Q: What is the target?

A: D-aminoacyl-tRNA deacylase from Streptomyces avermitilis, an enzyme that removes D-amino acids from tRNA.

Q: Where does the 81-residue minibinder sit, given these sequences?

Target: MRAVVQRVDGASVVVEGENGPETVGEINGEGLCVLVGVTHDDTEEKAAQLARKLWSVRMLADEKSCSDIDAPLLVISQFTLYGDARKGRRPTWNAAAPGDVAEPLVDEVVARLRALGATVATGRFGAQMRVSLTNDGPFTVLIEN

Starting binder: GSSSSRRFDIIIFLDDDDDIEDAKEYEVDLGDGITVRVVVDADADPEEAIERAIIILLILQDVPWNPDFIERLIEAFRKLQ

Predicted structure:
Amino acid sequence: MRAVVQRVDGASVVVEGENGPETVGEINGEGLCVLVGVTHDDTEEKAAQLARKLWSVRMLADEKSCSDIDAPLLVISQFTLYGDARKGRRPTWNAAAPGDVAEPLVDEVVARLRALGATVATGRFGAQMRVSLTNDGPFTVLIEN
Amino acid sequence: GSSSSRRFDIIIFLDDDDDIEDAKEYEVDLGDGITVRVVVDADADPEEAIERAIIILLILQDVPWNPDFIERLIEAFRKLQ
């Protein structure tokens, strides 16, 4: 399971709804924007491990974690995290789990974060999402288990 | 403008590592004001670290999927090994 994590000052996700764009998730202030990719052999235990790391990683201001300051997380599925660019002009995503495997595991990450006490906003799984964020950090973190 | 320089500091945690005590750092100037620094455990396979850095850059930069650009990224990182 892969998570690309950015420190943000606000983030939101928009999808195309029946009546135009719809904001389906939003966080305000200092927090994390988390893109989650799921591979075929991922498990609920890997989702739990990822949630614990996301909650405790000290990448916020003053080396604080979300757990230290009760910062919100925006968690979004991103299958392209399992892209393979090694085969020439077009990427492949053979390592990305299909939607019926990926959706429950992304939901498990969210559920485990909430069980730890986190405030979690989400996207809409399988939707074409547009993410808007203000990057507030010096670095990008990849967590892979 | 061309006055903007962009630095990407990418930290990669593999498996259950809570920190990276014995780390390898790769720093590459890609031109066009782009510098990339990748920090990963010294025991990690360099090719796997490079692959992950490429994927992150493509997602975060909205860079077009371009074989020539990807090849330049791979070559630049491999020269540091």

A: Its first strand pairs with the target's strand from T140 to E144. Its first helix lies against target L81 and L142 and reaches the loop bearing R86. All structures and binding outcomes here are computed predictions, not measurements.

Q: Each step changes the best design so far, initially this one. Do I to T at position 10, I to V at 12, D to G at 15 and R to F at 52 favour binding?

A: They strongly disfavour predicted binding, and no reliable pose emerges. Binder R52 pairs with target E144 and touches L142; phenylalanine cannot make that salt bridge. That may matter, though the strand and its following loop change too.

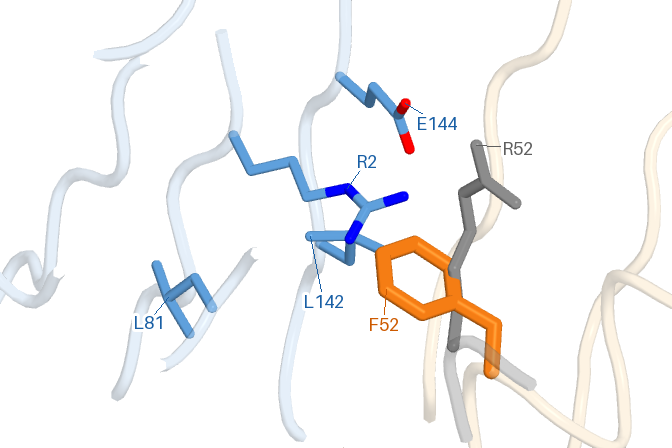
R to F at position 52, overlaid on the earlier pose near target R2, L142 and E144, with the old side chain gray, the new orange and target residues blue. In every panel, a dashed line is a polar contact in that particular model; the text goes by what most predictions agree on, which may be fewer bonds.

Q: Do D to N at position 16 and D to I at 18 make the binder stickier?

A: No, it is predicted to be about equally sticky. Both loop aspartates only graze target K53. N16 hydrogen-bonds to it and I18 rests against it, but removing negative charges near a lysine may offset this. Neither change is kept.

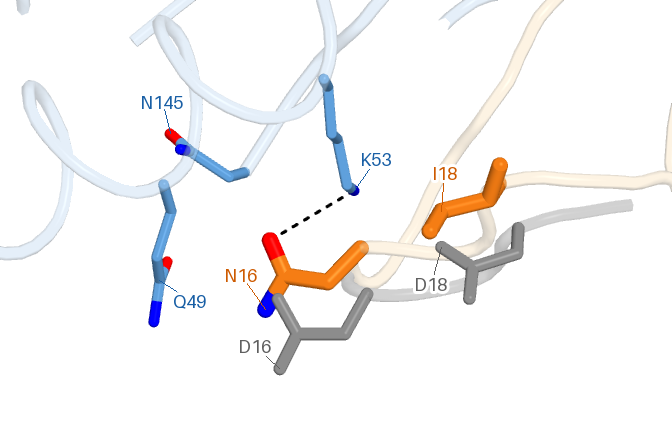
D to N at position 16 and D to I at 18, near target Q49 and K53.

Q: Will E to M at position 51 with I to L at 56 bind worse?

A: Yes, worse by prediction, with an uncertain pose. Methionine forfeits the salt bridge from binder E51 to target R86, while leucine reshapes a helix contact with target L142. Either could be responsible.

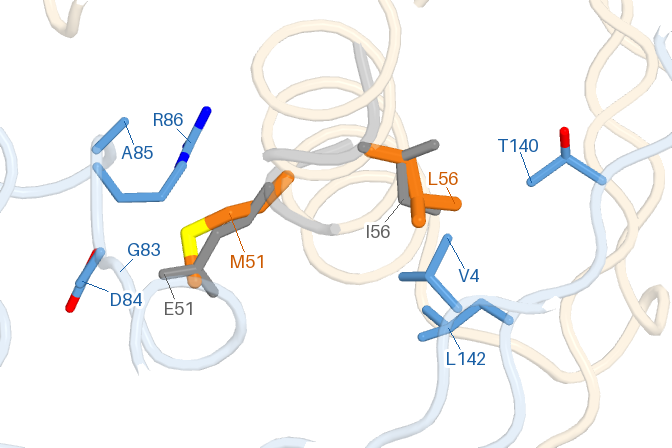
E to M at position 51 and I to L at 56, near target R86 and L142.

Q: What is the effect of R to K at position 52 with I to L at 59?

A: Very unfavourable: predicted binding suffers and no dependable pose remains. Both helix changes look mild, but lysine lacks arginine's broad, flat tip beside target E144 and L142, and leucine branches differently where isoleucine meets target L81.

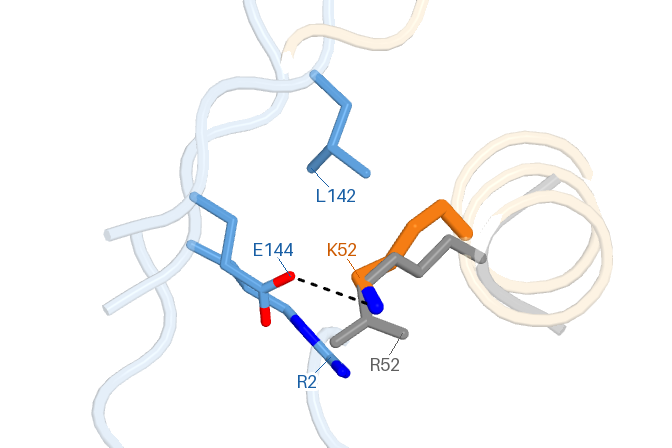
R to K at position 52, near target R2, L142 and E144.

Q: Do I to M at position 11 and I to V at 56 enhance affinity?

A: Yes, predicted affinity is enhanced, and both carry forward. M11 loses touch with target F139 but keeps its backbone hydrogen bonds to T140 and L142. The smaller V56 still meets target L142, and binder F13 gains contact with target K53, perhaps reflecting a better overall fit.

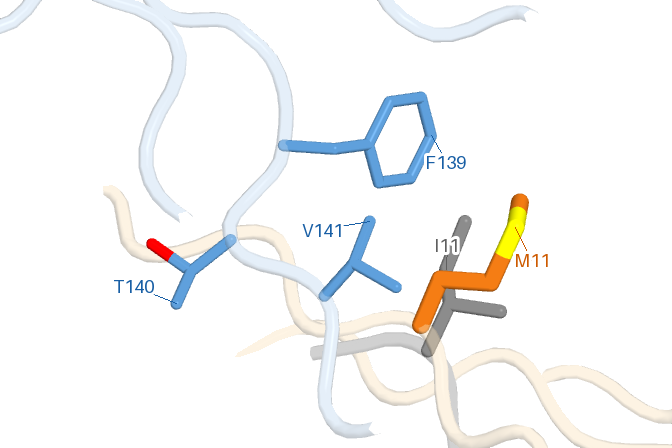
I to M at position 11, near target F139, T140 and V141.

Q: Would D to T at position 9 and D to P at 18 leave binding unaffected?

A: No, predicted binding drops. T9 touches target F139 but loses the backbone hydrogen bond to T140. Proline, which restricts the loop, gives up the backbone bond from position 18 to target K53.

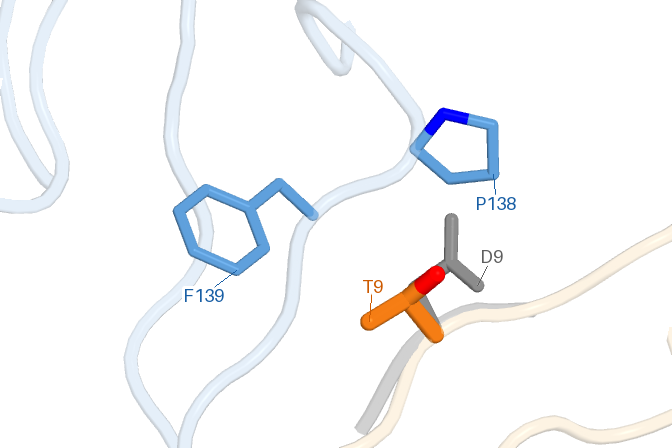
D to T at position 9, near target P138 and F139.

Q: Do D to E at position 9, R to M at 52 and W to Y at 65 favour binding?

A: They heavily disfavour it in the prediction, leaving no trustworthy pose. Uncharged methionine cannot pair with target E144, a plausible cause, but the strand residue bonded to target T140 and the ring against A85 and P91 also change.

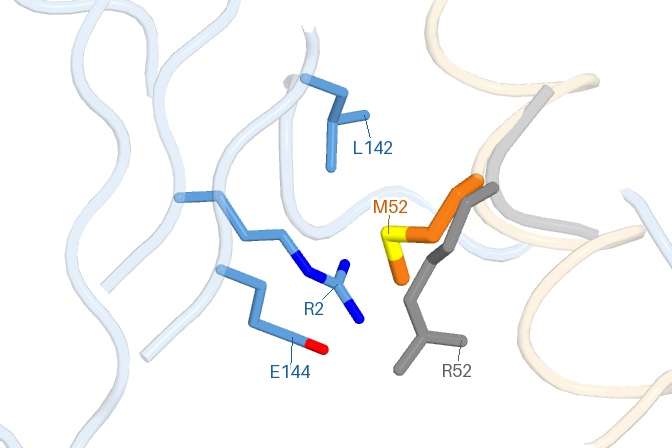
R to M at position 52, near target R2, L142 and E144.

Q: Do R to L at position 37, V to M at 56 and P to E at 67 make it stickier?

A: No, it is predicted to be far less sticky, without a settled pose. Of the original residues, only V56 steadily touches the target, at L142. A long methionine may crowd that spot.

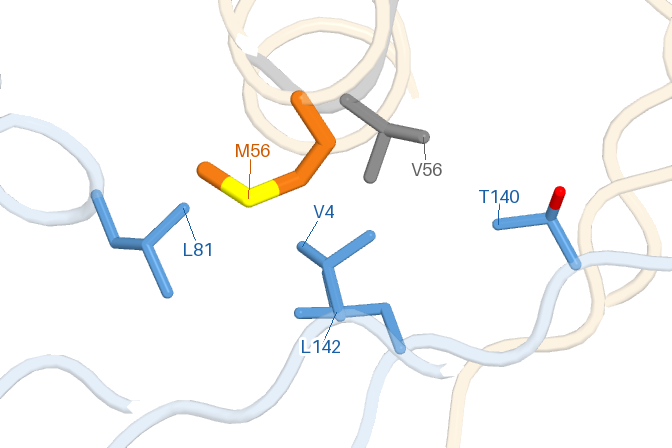
V to M at position 56, near target V4, L81, T140 and L142.

Q: Will I to M at position 10 with L to K at 60 bind worse?

A: Yes, far worse in the model. Position 10 skims target T140 either way. Binder L60 nestles against target Q6 and T140, whereas lysine only brushes them, perhaps because its charge prefers water. Binder D9 also loses its backbone bond to target T140.

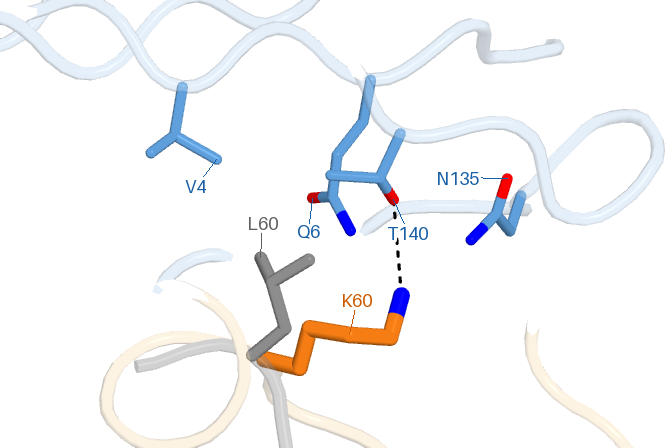
L to K at position 60, near target V4, Q6 and T140.

Q: What is the effect of I to F at position 12, D to S at 18 and L to D at 60?

A: Very unfavourable for predicted binding, with no clear pose. Aspartate puts a charge where leucine meets target Q6 and T140, and phenylalanine adds bulk beside L142; either could disrupt packing. The loop residue bonded to target K53 changes too.

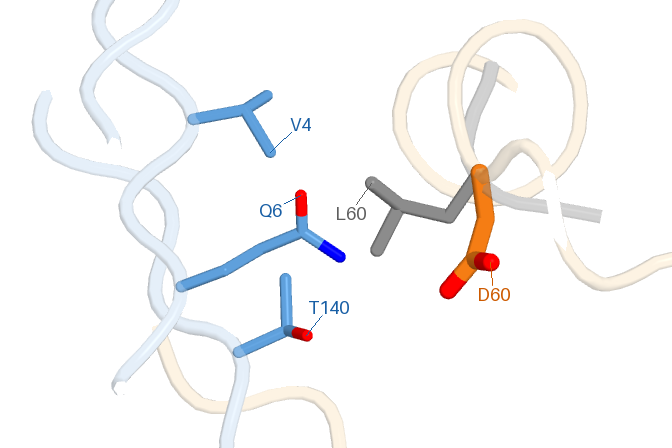
L to D at position 60, near target V4, Q6 and T140.

Q: Do D to N at position 29 and W to L at 65 enhance affinity?

A: Yes, modelled affinity rises, and both are kept. Position 29 stays off the interface, and L65 abandons tryptophan's contacts with target A85 and P91. Binder E47 gains a salt bridge to target R86, but the contacts explain little else.

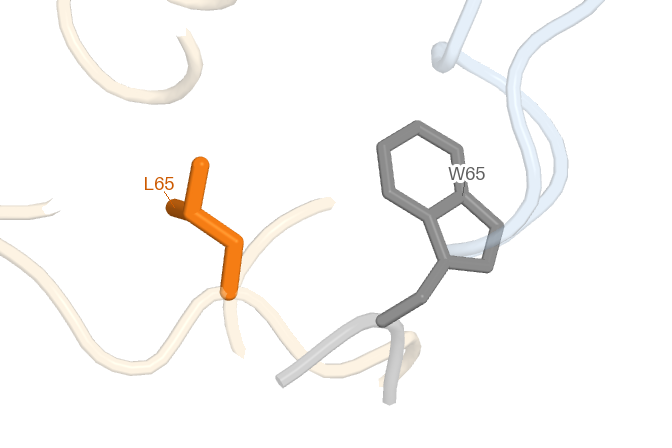
W to L at position 65, with the old binder overlaid on the new pose and no target residue close enough to draw.

Q: Would F to L at position 13, L to F at 58, I to V at 59 and P to Q at 67 leave binding unaffected?

A: No, predicted binding rises, and all four carry forward. L13 lets go of target K53 and V57 but retains V141, I143 and the strand pairing. Whereas L58 only grazes target A85, F58 lays its ring against T80 and P91, a possible source of the gain. V59 still meets target L81, and Q67 skims G88.

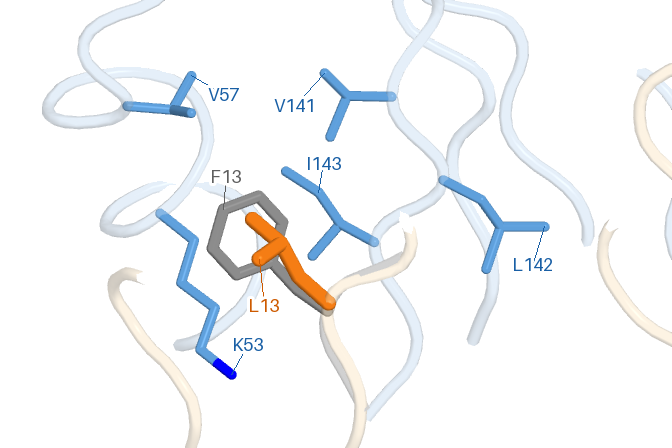
F to L at position 13, near target K53, V57, V141 and I143.

Q: Do L to F at position 14, E to R at 48 and A to G at 76 favour binding?

A: They favour predicted binding, and all are kept. F14 lies against target E144, as leucine does. Helix position 48 goes from no lasting contact to a salt bridge with target E144, so the charge reversal plausibly helps. Position 76 stays clear of the target.

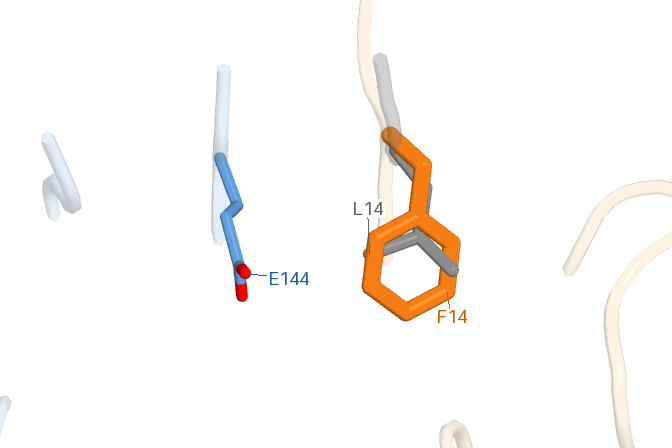
L to F at position 14, near target E144.

Q: Do L to G at position 13, V to T at 59 and I to Q at 70 make it stickier?

A: No, much less sticky by prediction. Flexible glycine loses the packing on target V141 and I143 and the backbone bonds to L142 and E144, suggesting a frayed strand. T59 still touches target L81, though with a polar group, and Q70 leaves target G88.

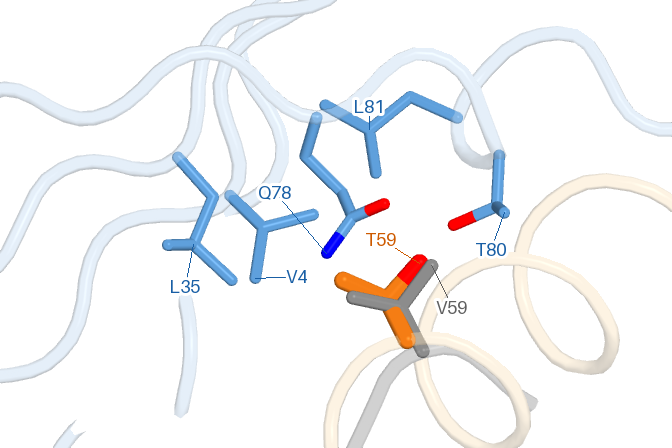
V to T at position 59, near target V4, L35 and L81.

Q: Will D to R at position 9, D to E at 16 and A to M at 23 bind worse?

A: Yes, predicted binding is far worse. R9 keeps its backbone bond to target T140 but leaves F139, as does binder V39. Position 23 remains distant. E16 gains a hydrogen bond to target Q49 and a salt bridge to the target's R52, so added contacts need not mean a better design.

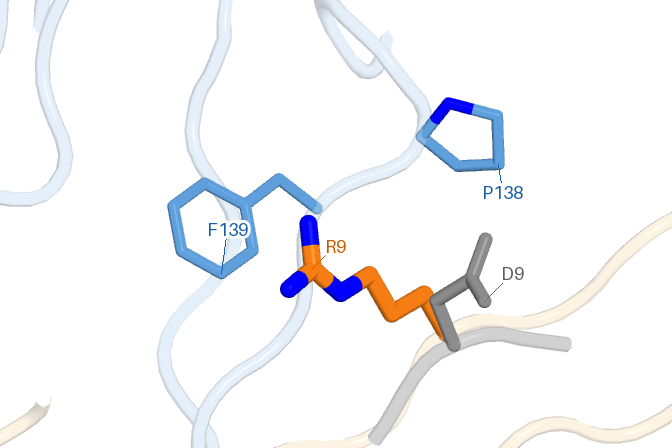
D to R at position 9, near target P138 and F139.

Q: What is the effect of D to R at position 9, F to L at 14, I to P at 20 and L to V at 60?

A: Unfavourable: predicted binding suffers. R9 keeps aspartate's contacts and P20 makes none. L14 scarcely reaches target E144, which also loses its bridge to binder R48. The shorter V60 trades target Q6 and T140 for V4. Looser packing may be the cost.

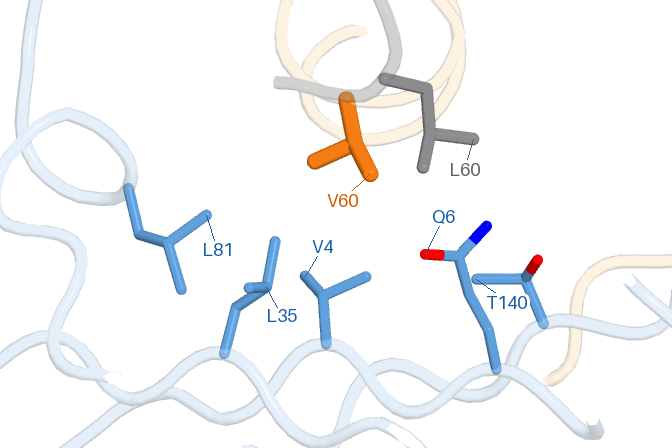
L to V at position 60, near target V4, Q6 and T140.

Q: Do D to E at position 9, D to S at 15, F to L at 58 and I to V at 70 enhance affinity?

A: No, computed affinity is diminished. E9 preserves its contacts, but S15 loses hydrogen bonds to target K53 and E144, L58 loses the ring's hold on T80, P91 and W93, and V70 leaves G88. These losses probably add up.

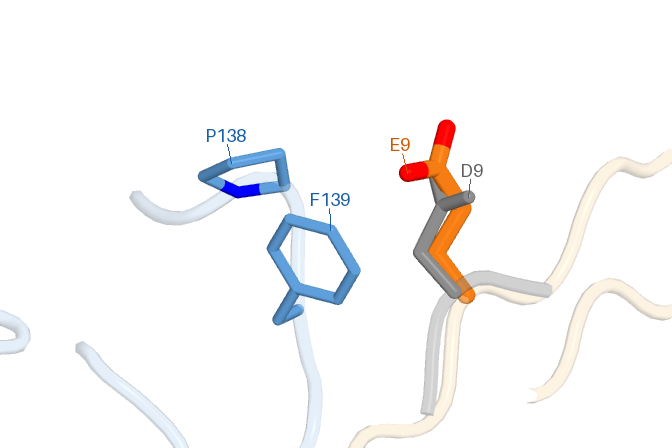
D to E at position 9, near target P138 and F139.

Q: Would R to K at position 52 and I to V at 54 leave binding unaffected?

A: No, predicted binding drops sharply. K52 still bridges to target E144, but binder F14 and R48 both lose it, hinting that arginine's shape organises this cluster. V54 gives up only glancing contacts with target A85 and R86.

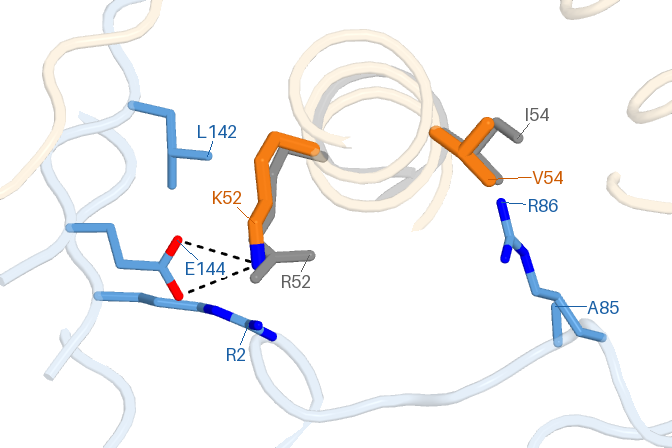
R to K at position 52 and I to V at 54, near target R2, R86 and E144.

Q: Do D to R at position 9 and E to D at 21 favour binding?

A: They disfavour predicted binding. R9 retains target F139 and T140, and position 21 touches nothing steadily. Binder M11 gains target F139 while V39 loses it, and binder V56 leaves target T140. A small shift may be responsible, but the cause is unclear.

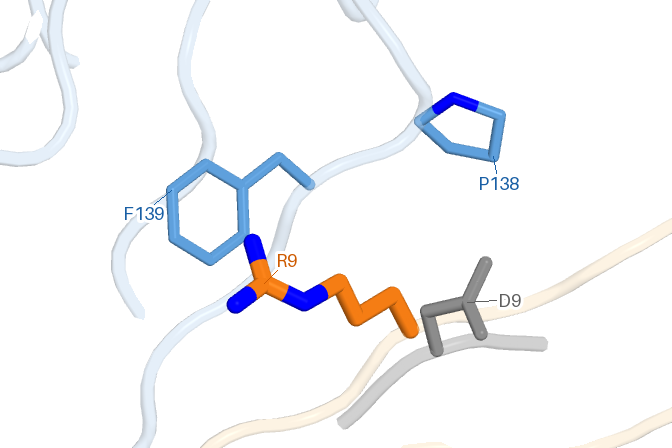
D to R at position 9, near target P138 and F139.

Q: Which design is best overall?

A: The one from step 13, which includes the changes from steps 5, 11 and 12. It is predicted to bind far better than the start, with a confidently modelled interface.

Its sequence: GSSSSRRFDIMILFDDDDDIEDAKEYEVNLGDGITVRVVVDADADPERAIERAIIVLFVLQDVPLNQDFIERLIEGFRKLQ

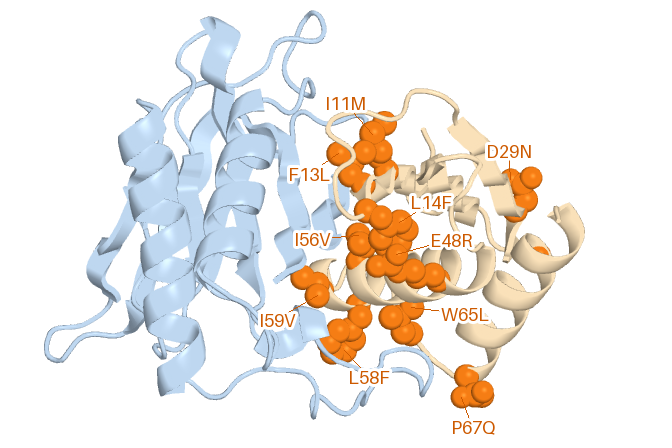
The whole final complex, with the target pale blue, the binder pale orange and side chains that differ from the start as orange spheres.

Q: What does this target want from a binder?

A: The predictions favour a strand, binder positions 9 to 15, paired with target T140 to E144. It carries aspartate at each end, methionine at 11, and hydrophobic I12, L13 and F14.

On the helix, they favour arginines at 48 and 52 for target E144, and glutamate at 51 for target R86. Compact valines at 56 and 59 meet target L142 and L81, an aromatic ring at 58 covers target T80, P91 and W93, and leucine at 60 sits by target Q6 and T140.

They disfavour replacing binder R52, even with lysine, as well as swapping D9, lengthening V56, putting charge at 60 or placing glycine at 13. Because every step combines changes, each single-position preference remains an inference.